Scientist: The target is the HTH luxR-type domain-containing protein from Pseudoalteromonas, and the binder is an antibody Fv. What makes this site chemically hard?

Colleague: It mixes two demands. Helices offer greasy leucines, which want to be buried, but acidic and basic side chains crowd around them and want partners or water. A binder has to cover the grease without stranding a charge. Everything we discuss, structures and rankings alike, is computed from predicted complexes; none of it is measured at the bench.

Scientist: Here are the sequences, each chain numbered sequentially from its first residue, not by an antibody scheme.

Target: MSKLTDHDISLIIELRKTLSINVIADKFDVSEATIRYHLSASNQHKKQSLEILNAVKSDIAKGIKTSAACKKNNISTIRYQQLNKSLNTRRGVAI

Starting Fv: VH: EVQLVESGGGLVQPGGSLRLSCAASGFTSNNYYMHWVRQAPGKGLEWVASIFVSLSLTSYADSVKGRFTISADTSKNTAYLQMNSLRAEDTAVYYCAREPDPDNEIFRSSGMFYWGQGTLVTVSS VL: DIQMTQSPSSLSASVGDRVTITCRASQSIRKRLAWYQQKPGSAPSLLIYSASNLLSGVPSRFSGSRSGTDFTLTISSLQPEDFATYYCQQTRFSPYYTFGQGTKVEIK

Backbone model:
């Protein structure tokens, strides 16, 4: 079977907003199961990122310094700041 | 009603630059590939570059990587090809071509359904 | 990369002739092949998508078929407006769309 690139996966996620899985699978010449797999993995990555973000924020609310909270949760301070900015921006815009 | 119109071609010396434009009308979606395809005099069609407009995801033929940049401005419904460090072998008619909107069955075939008239680029010393 | 090999590179034919143009893919592209017609001084126009699907408005004398990695464009009865260059293009592996070298159909 053909190997999907990172570009292909980005297109699949965007196209899924308006197109059915069978149409997308046909366009990329892969099974519907392959499309469902990549959509599920993307959602899991977002869920894991949100869980890490919420754990760091919870620790900060308890009085832990940002750098220590990030270290405790296995995320760099820079990555935490990027993630927090990205997810806060989407609060004002539909996902 | 649906139209693609290229502009910006002309005569340029080797090492020079040109910016091609492809103005589109009659489309409703930004979820599509726009392509640049060129044809040297008396030769066949050669794919040059593509952009998936809504995500600004770009790809280039090896022959133009590092020299050409494809971009799009959705507010003007226009795609661009910035061509730098031009060479004699870049001499060609440059076409823009586009997939139909995603609700068209031709979209899933990835066929280049819409084409502009072409714009001539001549690179001559 | 996928190589698309067209044959013949040119042919001469008369109005009314049956014309067959072939395109071979260097590996499987399933049915993901398009055929284009290009007249002198004009952009290409899509004739056939997905190997055999005739675009709306294209005359029924045009047809496409597939056998494995071999693809055929057939014009059942050549008309004066059909003298042009024809290109195949693989459409399975995005964004690396590859064209065949073209087949020029000339008047005999």

Scientist: The starting Fv is the first template. One candidate carries three heavy-chain mutations: N31→R and Y33→F in CDR1, and L57→F in CDR2. What happens?

Colleague: The modelled interaction gets stronger, so this candidate becomes the template. Heavy N31 packed against target L15; R31 instead packs on T18 and its side chain hydrogen-bonds to the T18 backbone. Heavy Y33 covered L11, while F33 covers L11, L15 and K27. Heavy L57 touched H7 and L11, and F57 adds S10 and E14. The pose also shifts, moving heavy L55 from S10 and L11 towards L15 and K17. Larger aromatic coverage probably helps, but the three mutations can't be separated here.

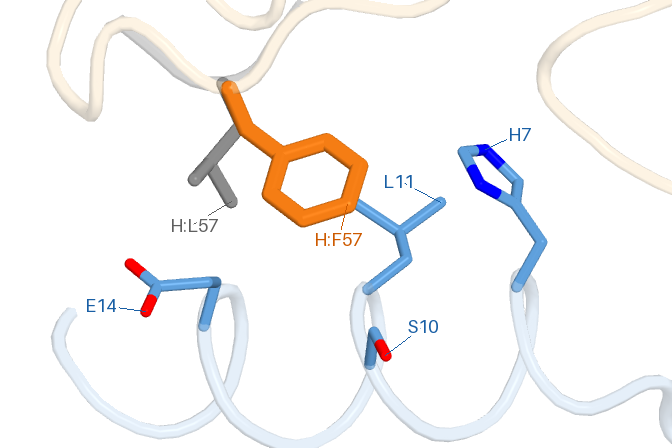
Heavy L57→F with the old binder laid onto the new pose: old side chain gray, new one orange, and target residues H7, S10, L11 and E14 blue. Only one of the repeated predictions is pictured each time, with dashes for its possible hydrogen bonds; a bond that most other predictions lack is treated as absent in the text.

Scientist: Position 57 can be tested alone, then. What about heavy F57→I in CDR2, which stays greasy but gives up the ring?

Colleague: It is predicted to destabilize the complex badly, and the template stays. I57 still packs on target L11 and E14 but loses H7 and S10. Nearby, heavy L55 lets go of E14, and light R32 loses a hydrogen bond to the K27 backbone. The likely reason is size: isoleucine is too small to cover what phenylalanine covers.

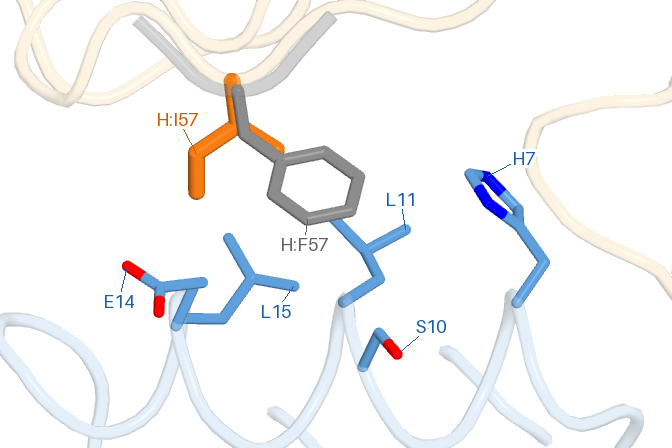
Heavy F57→I, with target residues H7, S10, L11, E14 and L15.

Scientist: Now light CDR3, with two mutations together: S94→D and Y97→Q. One adds a negative charge, the other removes an aromatic ring.

Colleague: Affinity is expected to drop sharply, so the template is unchanged. Light S94 had only slight contact with target H7, D8, L11 and F28. D94 gains packing and a hydrogen bond at H7, but sits close to D8, another acid. Light Y97 grazed K27, and Q97 has no steady contact. Light F93 even picks up L11, K27 and F28, which doesn't rescue the candidate. Repulsion between D94 and D8 may be part of the cost, though the pair hides each mutation's share.

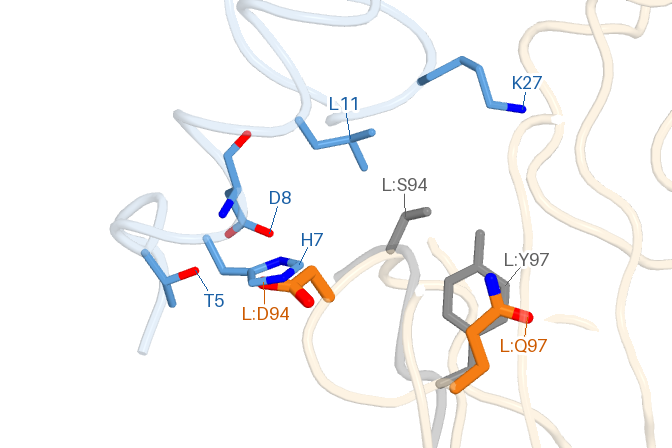
Light S94→D and Y97→Q, with target residues T5, H7, D8, L11 and K27.

Scientist: Next, two mutations in heavy CDR3: E105→P and G111→V. Both could stiffen the loop.

Colleague: Together they are predicted to stabilize the complex, and this candidate becomes the template. Yet neither position has a steady target contact before or after. The one recorded gain is elsewhere, a hydrogen bond from light S94 to target H7. A better-held loop is a possible reason, but the contacts don't show it, nor which mutation matters.

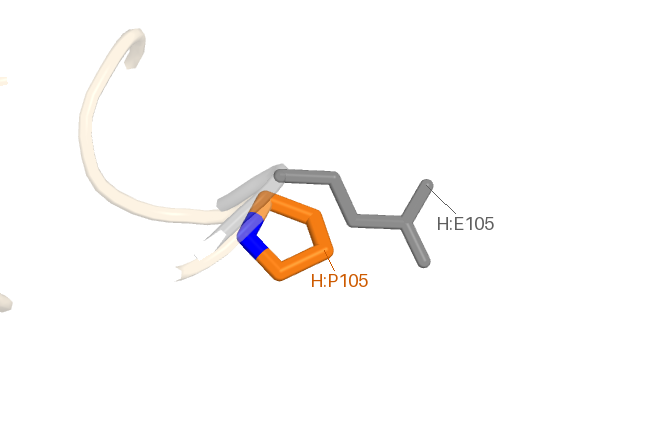
Heavy E105→P, with no target residue close enough to be drawn.

Scientist: Light F93→Y, in CDR3, adds just a hydroxyl. Does it matter?

Colleague: The modelled interaction is essentially unchanged, so the template stays. Light F93 lightly touches target K3 and D8; Y93 does the same and reaches S2. Light R32 loses its salt bridge with D29, without visible cost overall. Both rings sit in light contact here, which may be why the swap is neutral.

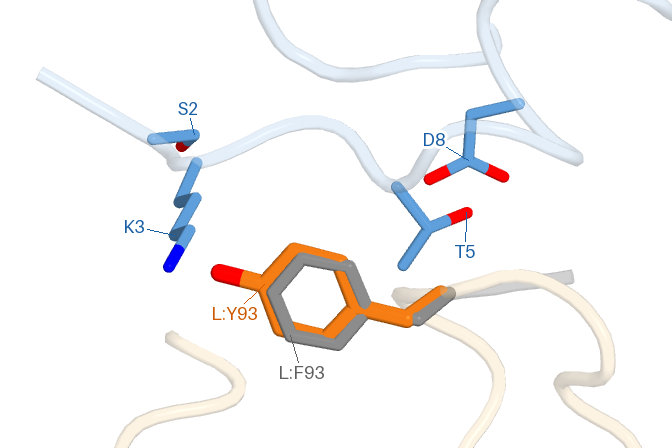
Light F93→Y, with target residues S2, K3, T5 and D8.

Scientist: A broader light-chain candidate has R32→Y in CDR1, with F93→S and P95→F in CDR3.

Colleague: This one is expected to reduce affinity severely, and the template holds. Light R32 made a salt bridge with target D29 and hydrogen bonds to the backbones of D26 and K27. Y32 still packs on D29 and hydrogen-bonds to the backbones of K27 and D29, but the salt bridge is gone. S93 loses F93's light touches, and F95 packs on L11 where P95 packed on H7. Hydrogen bonds to H7 from heavy S59 and light S94 vanish too. Losing a positive charge beside acids is a plausible contributor, not a proven one, since three positions changed.

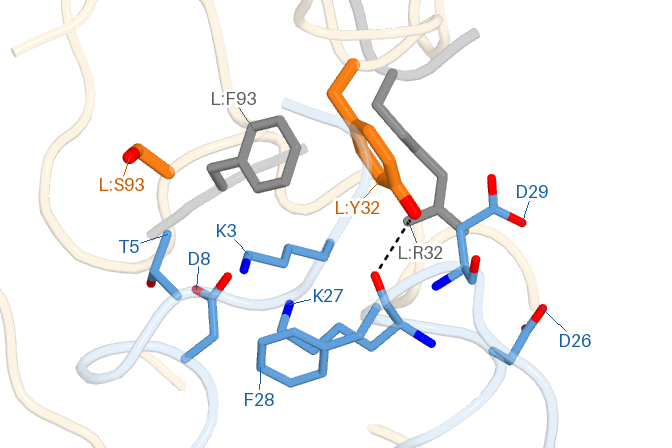
Light R32→Y and F93→S, with target residues K3, T5, D8, D26, K27, F28 and D29.

Scientist: Back to the heavy chain: L55→F in CDR2 plus E99→D in CDR3. One gets bulkier, while the other keeps its charge on a shorter side chain.

Colleague: The modelled interaction gets weaker, and the template stays. Heavy L55 packed on target E14, L15, K17 and T18; F55 keeps all but L15. D99 preserves the salt bridge with K27. Heavy R108 gains packing on V23, but light S94 loses its hydrogen bonds to H7 and D8. The lost cover over L15 may count against the larger ring, though the paired mutations leave that open.

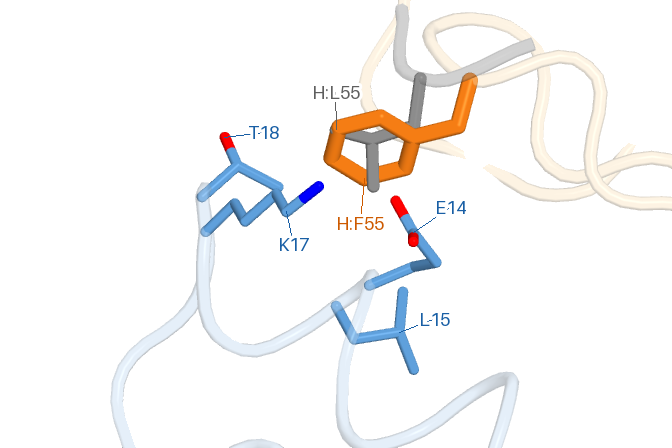
Heavy L55→F, with target residues E14, L15, K17 and T18.

Scientist: Three mutations over both chains: heavy F107→V in CDR3, light R30→K in CDR1 and light F93→H in CDR3.

Colleague: It is predicted to destabilize the complex strongly, leaving the template in place. Heavy F107 packed on target L19, V23 and K27, and its backbone hydrogen-bonded to K27; V107 has no steady contact. K30 keeps its packing and backbone hydrogen bond at D29 but not the salt bridge. H93 gains hydrogen bonds to S2 and D8. The collapse around heavy 107 is the largest local loss, and valine's small size could explain it, but this candidate can't assign the blame.

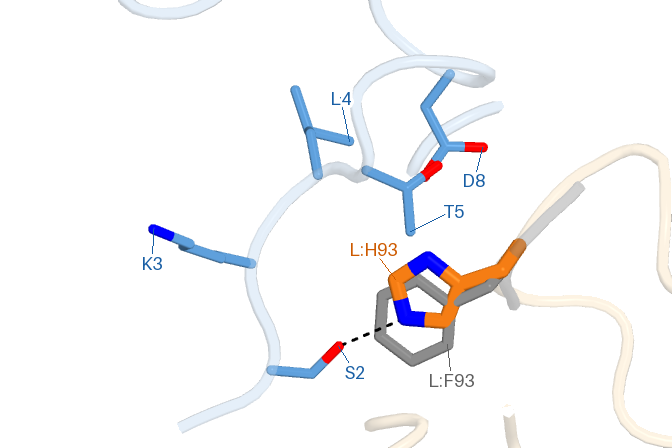
Light F93→H, with target residues S2, K3, L4, T5 and D8.

Scientist: So take heavy 107 alone. Is F107→L, still greasy and larger than valine, enough?

Colleague: No, the complex is expected to lose affinity, and the template remains. L107 makes none of F107's contacts: the packing on target L19, V23 and K27 and the backbone hydrogen bond to K27 all disappear. Light R32 and S94 also lose hydrogen bonds, to the K27 backbone and to H7. Leucine probably lacks the aromatic bulk that holds this spot.

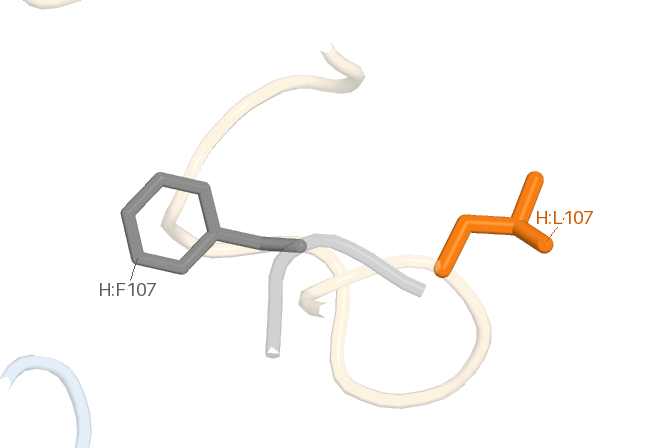
Heavy F107→L with the old binder laid onto the new pose, and no target residue close enough to be drawn.

Scientist: Light R30→Y in CDR1 trades a positive charge for a neutral ring. What does that do?

Colleague: Hardly anything to the predicted affinity, so the template is kept. Light R30 had a salt bridge with target D29 and a hydrogen bond to its backbone; Y30 only packs on D29. The template's light R32 also pairs with D29, which may make the charge at position 30 redundant.

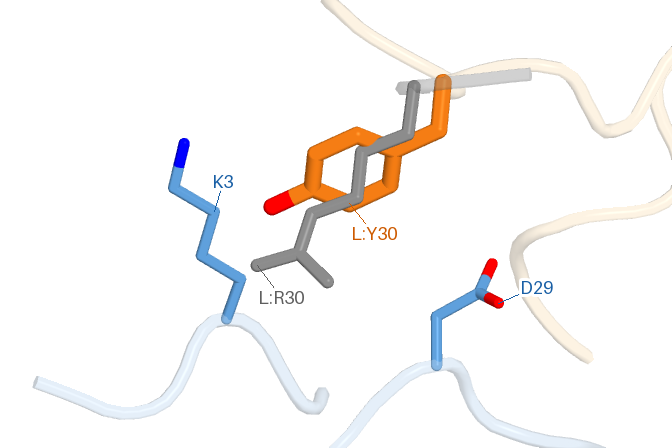
Light R30→Y, with target residues K3 and D29.

Scientist: Heavy F33→L in CDR1 comes with light S94→A in CDR3. Each gives something up, a ring in one case and a hydroxyl in the other.

Colleague: The modelled interaction becomes far weaker, and the template stands. Heavy F33 packed on target L11, L15 and K27, whereas L33 only grazes K27. Light S94 hydrogen-bonded to H7 and D8; A94 barely reaches D8. Heavy F52 gains L11 but loses T18, and heavy L55 loses L15. Less greasy cover and fewer polar contacts both fit the result, in unknown proportion.

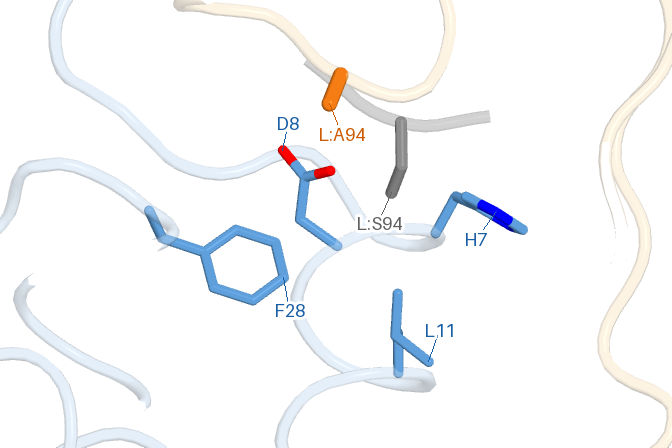
Light S94→A, with target residues H7, D8, L11 and F28.

Scientist: What if heavy 33 goes larger? This candidate has heavy F33→W in CDR1, light R32→K in CDR1 and light R92→L in CDR3.

Colleague: It is predicted to bind less well, so the template stays. W33 packs on target L11 and K27 but misses L15. Light K32 keeps its packing on D29 and a hydrogen bond to the D26 backbone, but loses the D29 salt bridge and the K27 backbone bond. Light R92 packed on D29 and hydrogen-bonded to the F28 backbone; L92 only skims both residues. Leucine can't offer arginine's charge or hydrogen bonds, but the three effects remain tangled.

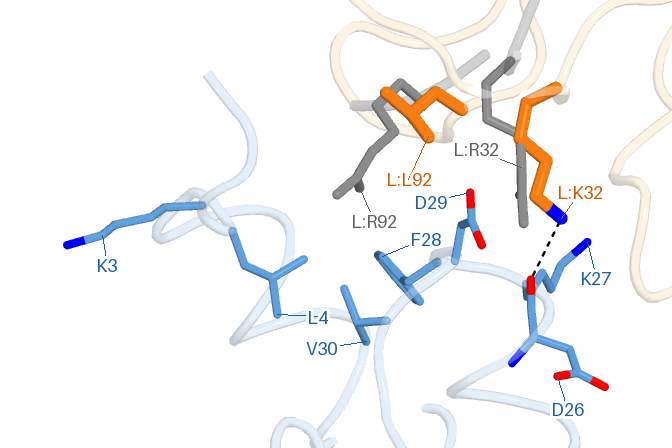
Light R32→K and R92→L, with target residues K3, L4, D26, K27, F28, D29 and V30.

Scientist: Light R30→G in CDR1 removes the side chain altogether. Is position 30 really that tolerant?

Colleague: Apparently so: the predicted strength stays level, and the template is unchanged. G30 has no steady contact, so all of R30's links to target D29 are gone. Light R92 gains a hydrogen bond to the K3 backbone. As with tyrosine, other arginines near D29 may make this one dispensable.

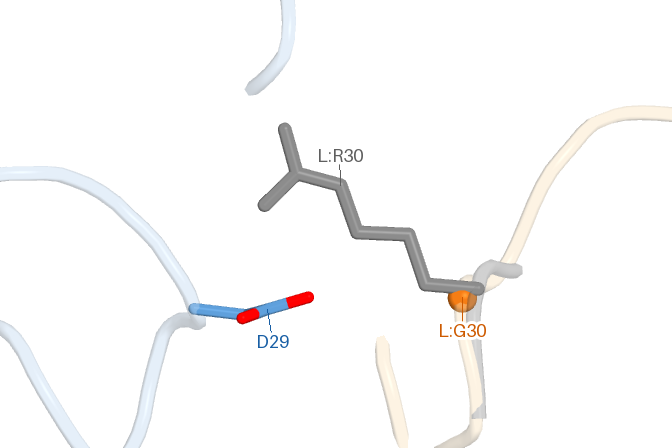
Light R30→G, with target residue D29.

Scientist: Heavy R31→S, in CDR1, probes one of the early mutations by itself. Does a short polar side chain suffice?

Colleague: The prediction says it weakens the complex, and the template remains. Heavy R31 packed on target T18 and hydrogen-bonded to its backbone, while S31 barely meets it. Heavy F52 and L55 also lose T18, and light R92 stops packing on D29. Serine is probably too short to do arginine's job here.

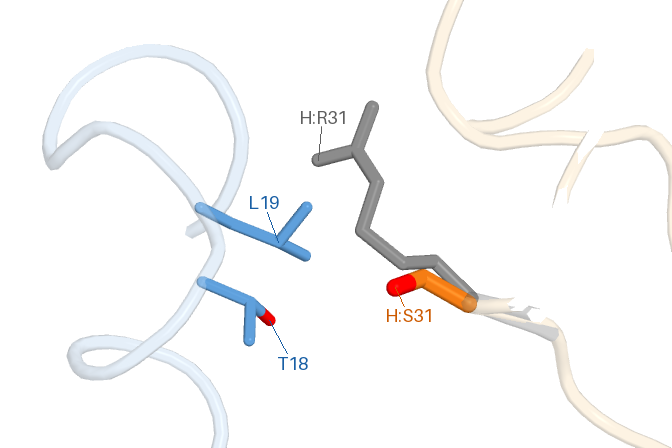
Heavy R31→S, with target residues T18 and L19.

Scientist: Heavy F107→M in CDR3 offers a long, flexible, greasy side chain. Could that replace the ring?

Colleague: It is expected to cut affinity heavily, so the template stays. M107 loses the packing on target L19, V23 and K27 and the backbone hydrogen bond to K27, and light S94 loses H7. Leucine and methionine, each tested alone, both fail to hold this contact, which suggests that grease without a ring is not enough.

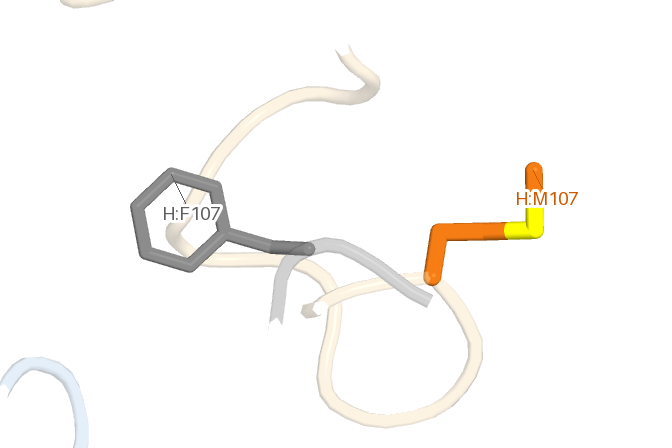
Heavy F107→M with the old binder laid onto the new pose, and no target residue close enough to be drawn.

Scientist: Heavy P100→A, also in CDR3, relaxes a rigid residue. What follows?

Colleague: The modelled interaction grows stronger, and this candidate becomes the template. Neither P100 nor A100 steadily contacts the target, so any effect is indirect. Heavy R31 gains a hydrogen bond to the T18 side chain, the backbone of heavy T58 bonds to H7, and light R32 forms a salt bridge with D26. Some packing on T18 is lost. Freeing the loop from proline may help it settle, but the contacts can't confirm that.

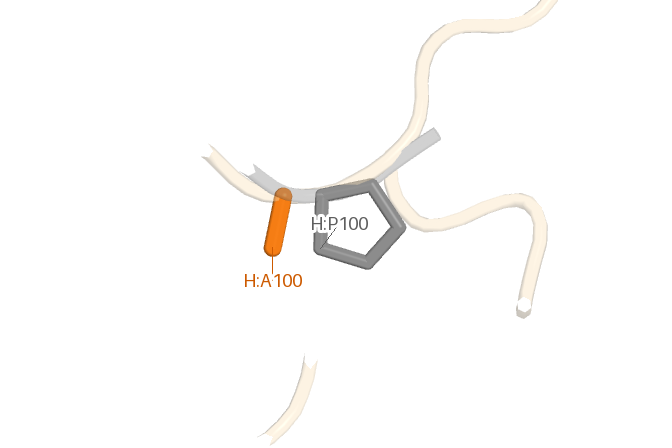
Heavy P100→A, with no target residue close enough to be drawn.

Scientist: And heavy S59→P, in CDR2, which swaps a small polar residue for a rigid one?

Colleague: A steep loss of affinity is predicted, and the template is retained. Heavy S59 packed on target H7 and hydrogen-bonded to it; P59 does neither. Heavy R31 swings from T18 to E14, forming a salt bridge there, and heavy F33 drops L15. Proline has no hydroxyl to replace serine's, which probably explains part of the damage.

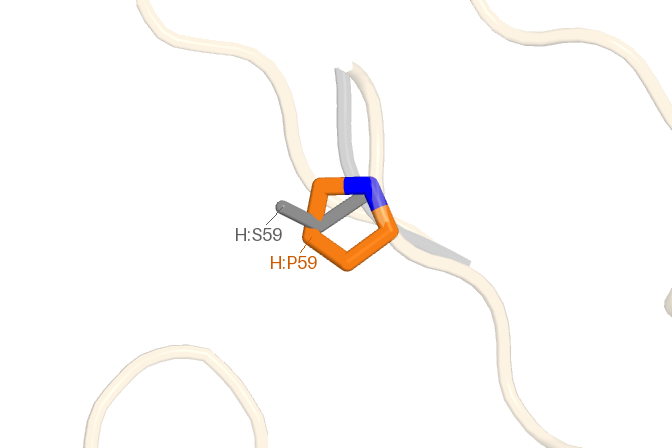
Heavy S59→P with the old binder laid onto the new pose, and no target residue close enough to be drawn.

Scientist: Which design comes out on top?

Colleague: The template with heavy P100→A. It also carries heavy N31→R, Y33→F, L57→F, E105→P and G111→V, and its predicted interaction is far stronger than the starting Fv's.

Final Fv: VH: EVQLVESGGGLVQPGGSLRLSCAASGFTSNRYFMHWVRQAPGKGLEWVASIFVSLSFTSYADSVKGRFTISADTSKNTAYLQMNSLRAEDTAVYYCAREADPDNPIFRSSVMFYWGQGTLVTVSS VL: DIQMTQSPSSLSASVGDRVTITCRASQSIRKRLAWYQQKPGSAPSLLIYSASNLLSGVPSRFSGSRSGTDFTLTISSLQPEDFATYYCQQTRFSPYYTFGQGTKVEIK

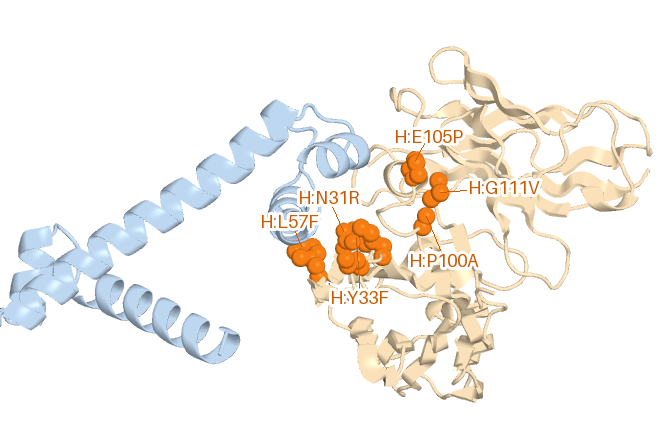
The whole final complex, target pale blue and binder pale orange, with side chains that differ from the start shown as orange spheres.

Scientist: So what does this target want from a binder?

Colleague: The predictions favor aromatic rings over the grease. Heavy F57 should cover H7, S10, L11 and E14, and heavy F107 should cover L19, V23 and K27; smaller or ringless greasy residues look costly at both. Phenylalanine also seems to suit heavy 33, over L11 and L15, and leucine heavy 55, but their alternatives were only tried in combinations.

Around that core, the need is for matched polar groups. Heavy R31 reaches T18 better than serine does, and heavy S59 should stay to meet H7. An acid at heavy 99 can pair with K27. Arginines at light 32 and 92 suit the acidic D26 and D29 edge, though that evidence is mixed with other mutations. Light 30 is forgiving: tyrosine or glycine costs nothing noticeable. Light 93 accepts phenylalanine or tyrosine equally.

Scientist: And what should be avoided?

Colleague: Proline at heavy 59, shrinking the rings at heavy 57 or 107, and probably an acid at light 94, beside D8. Don't ignore residues that never touch the target, either. Alanine at heavy 100 is favored on its own, and P105 with V111 is favored as a pair, even though the contacts don't say why.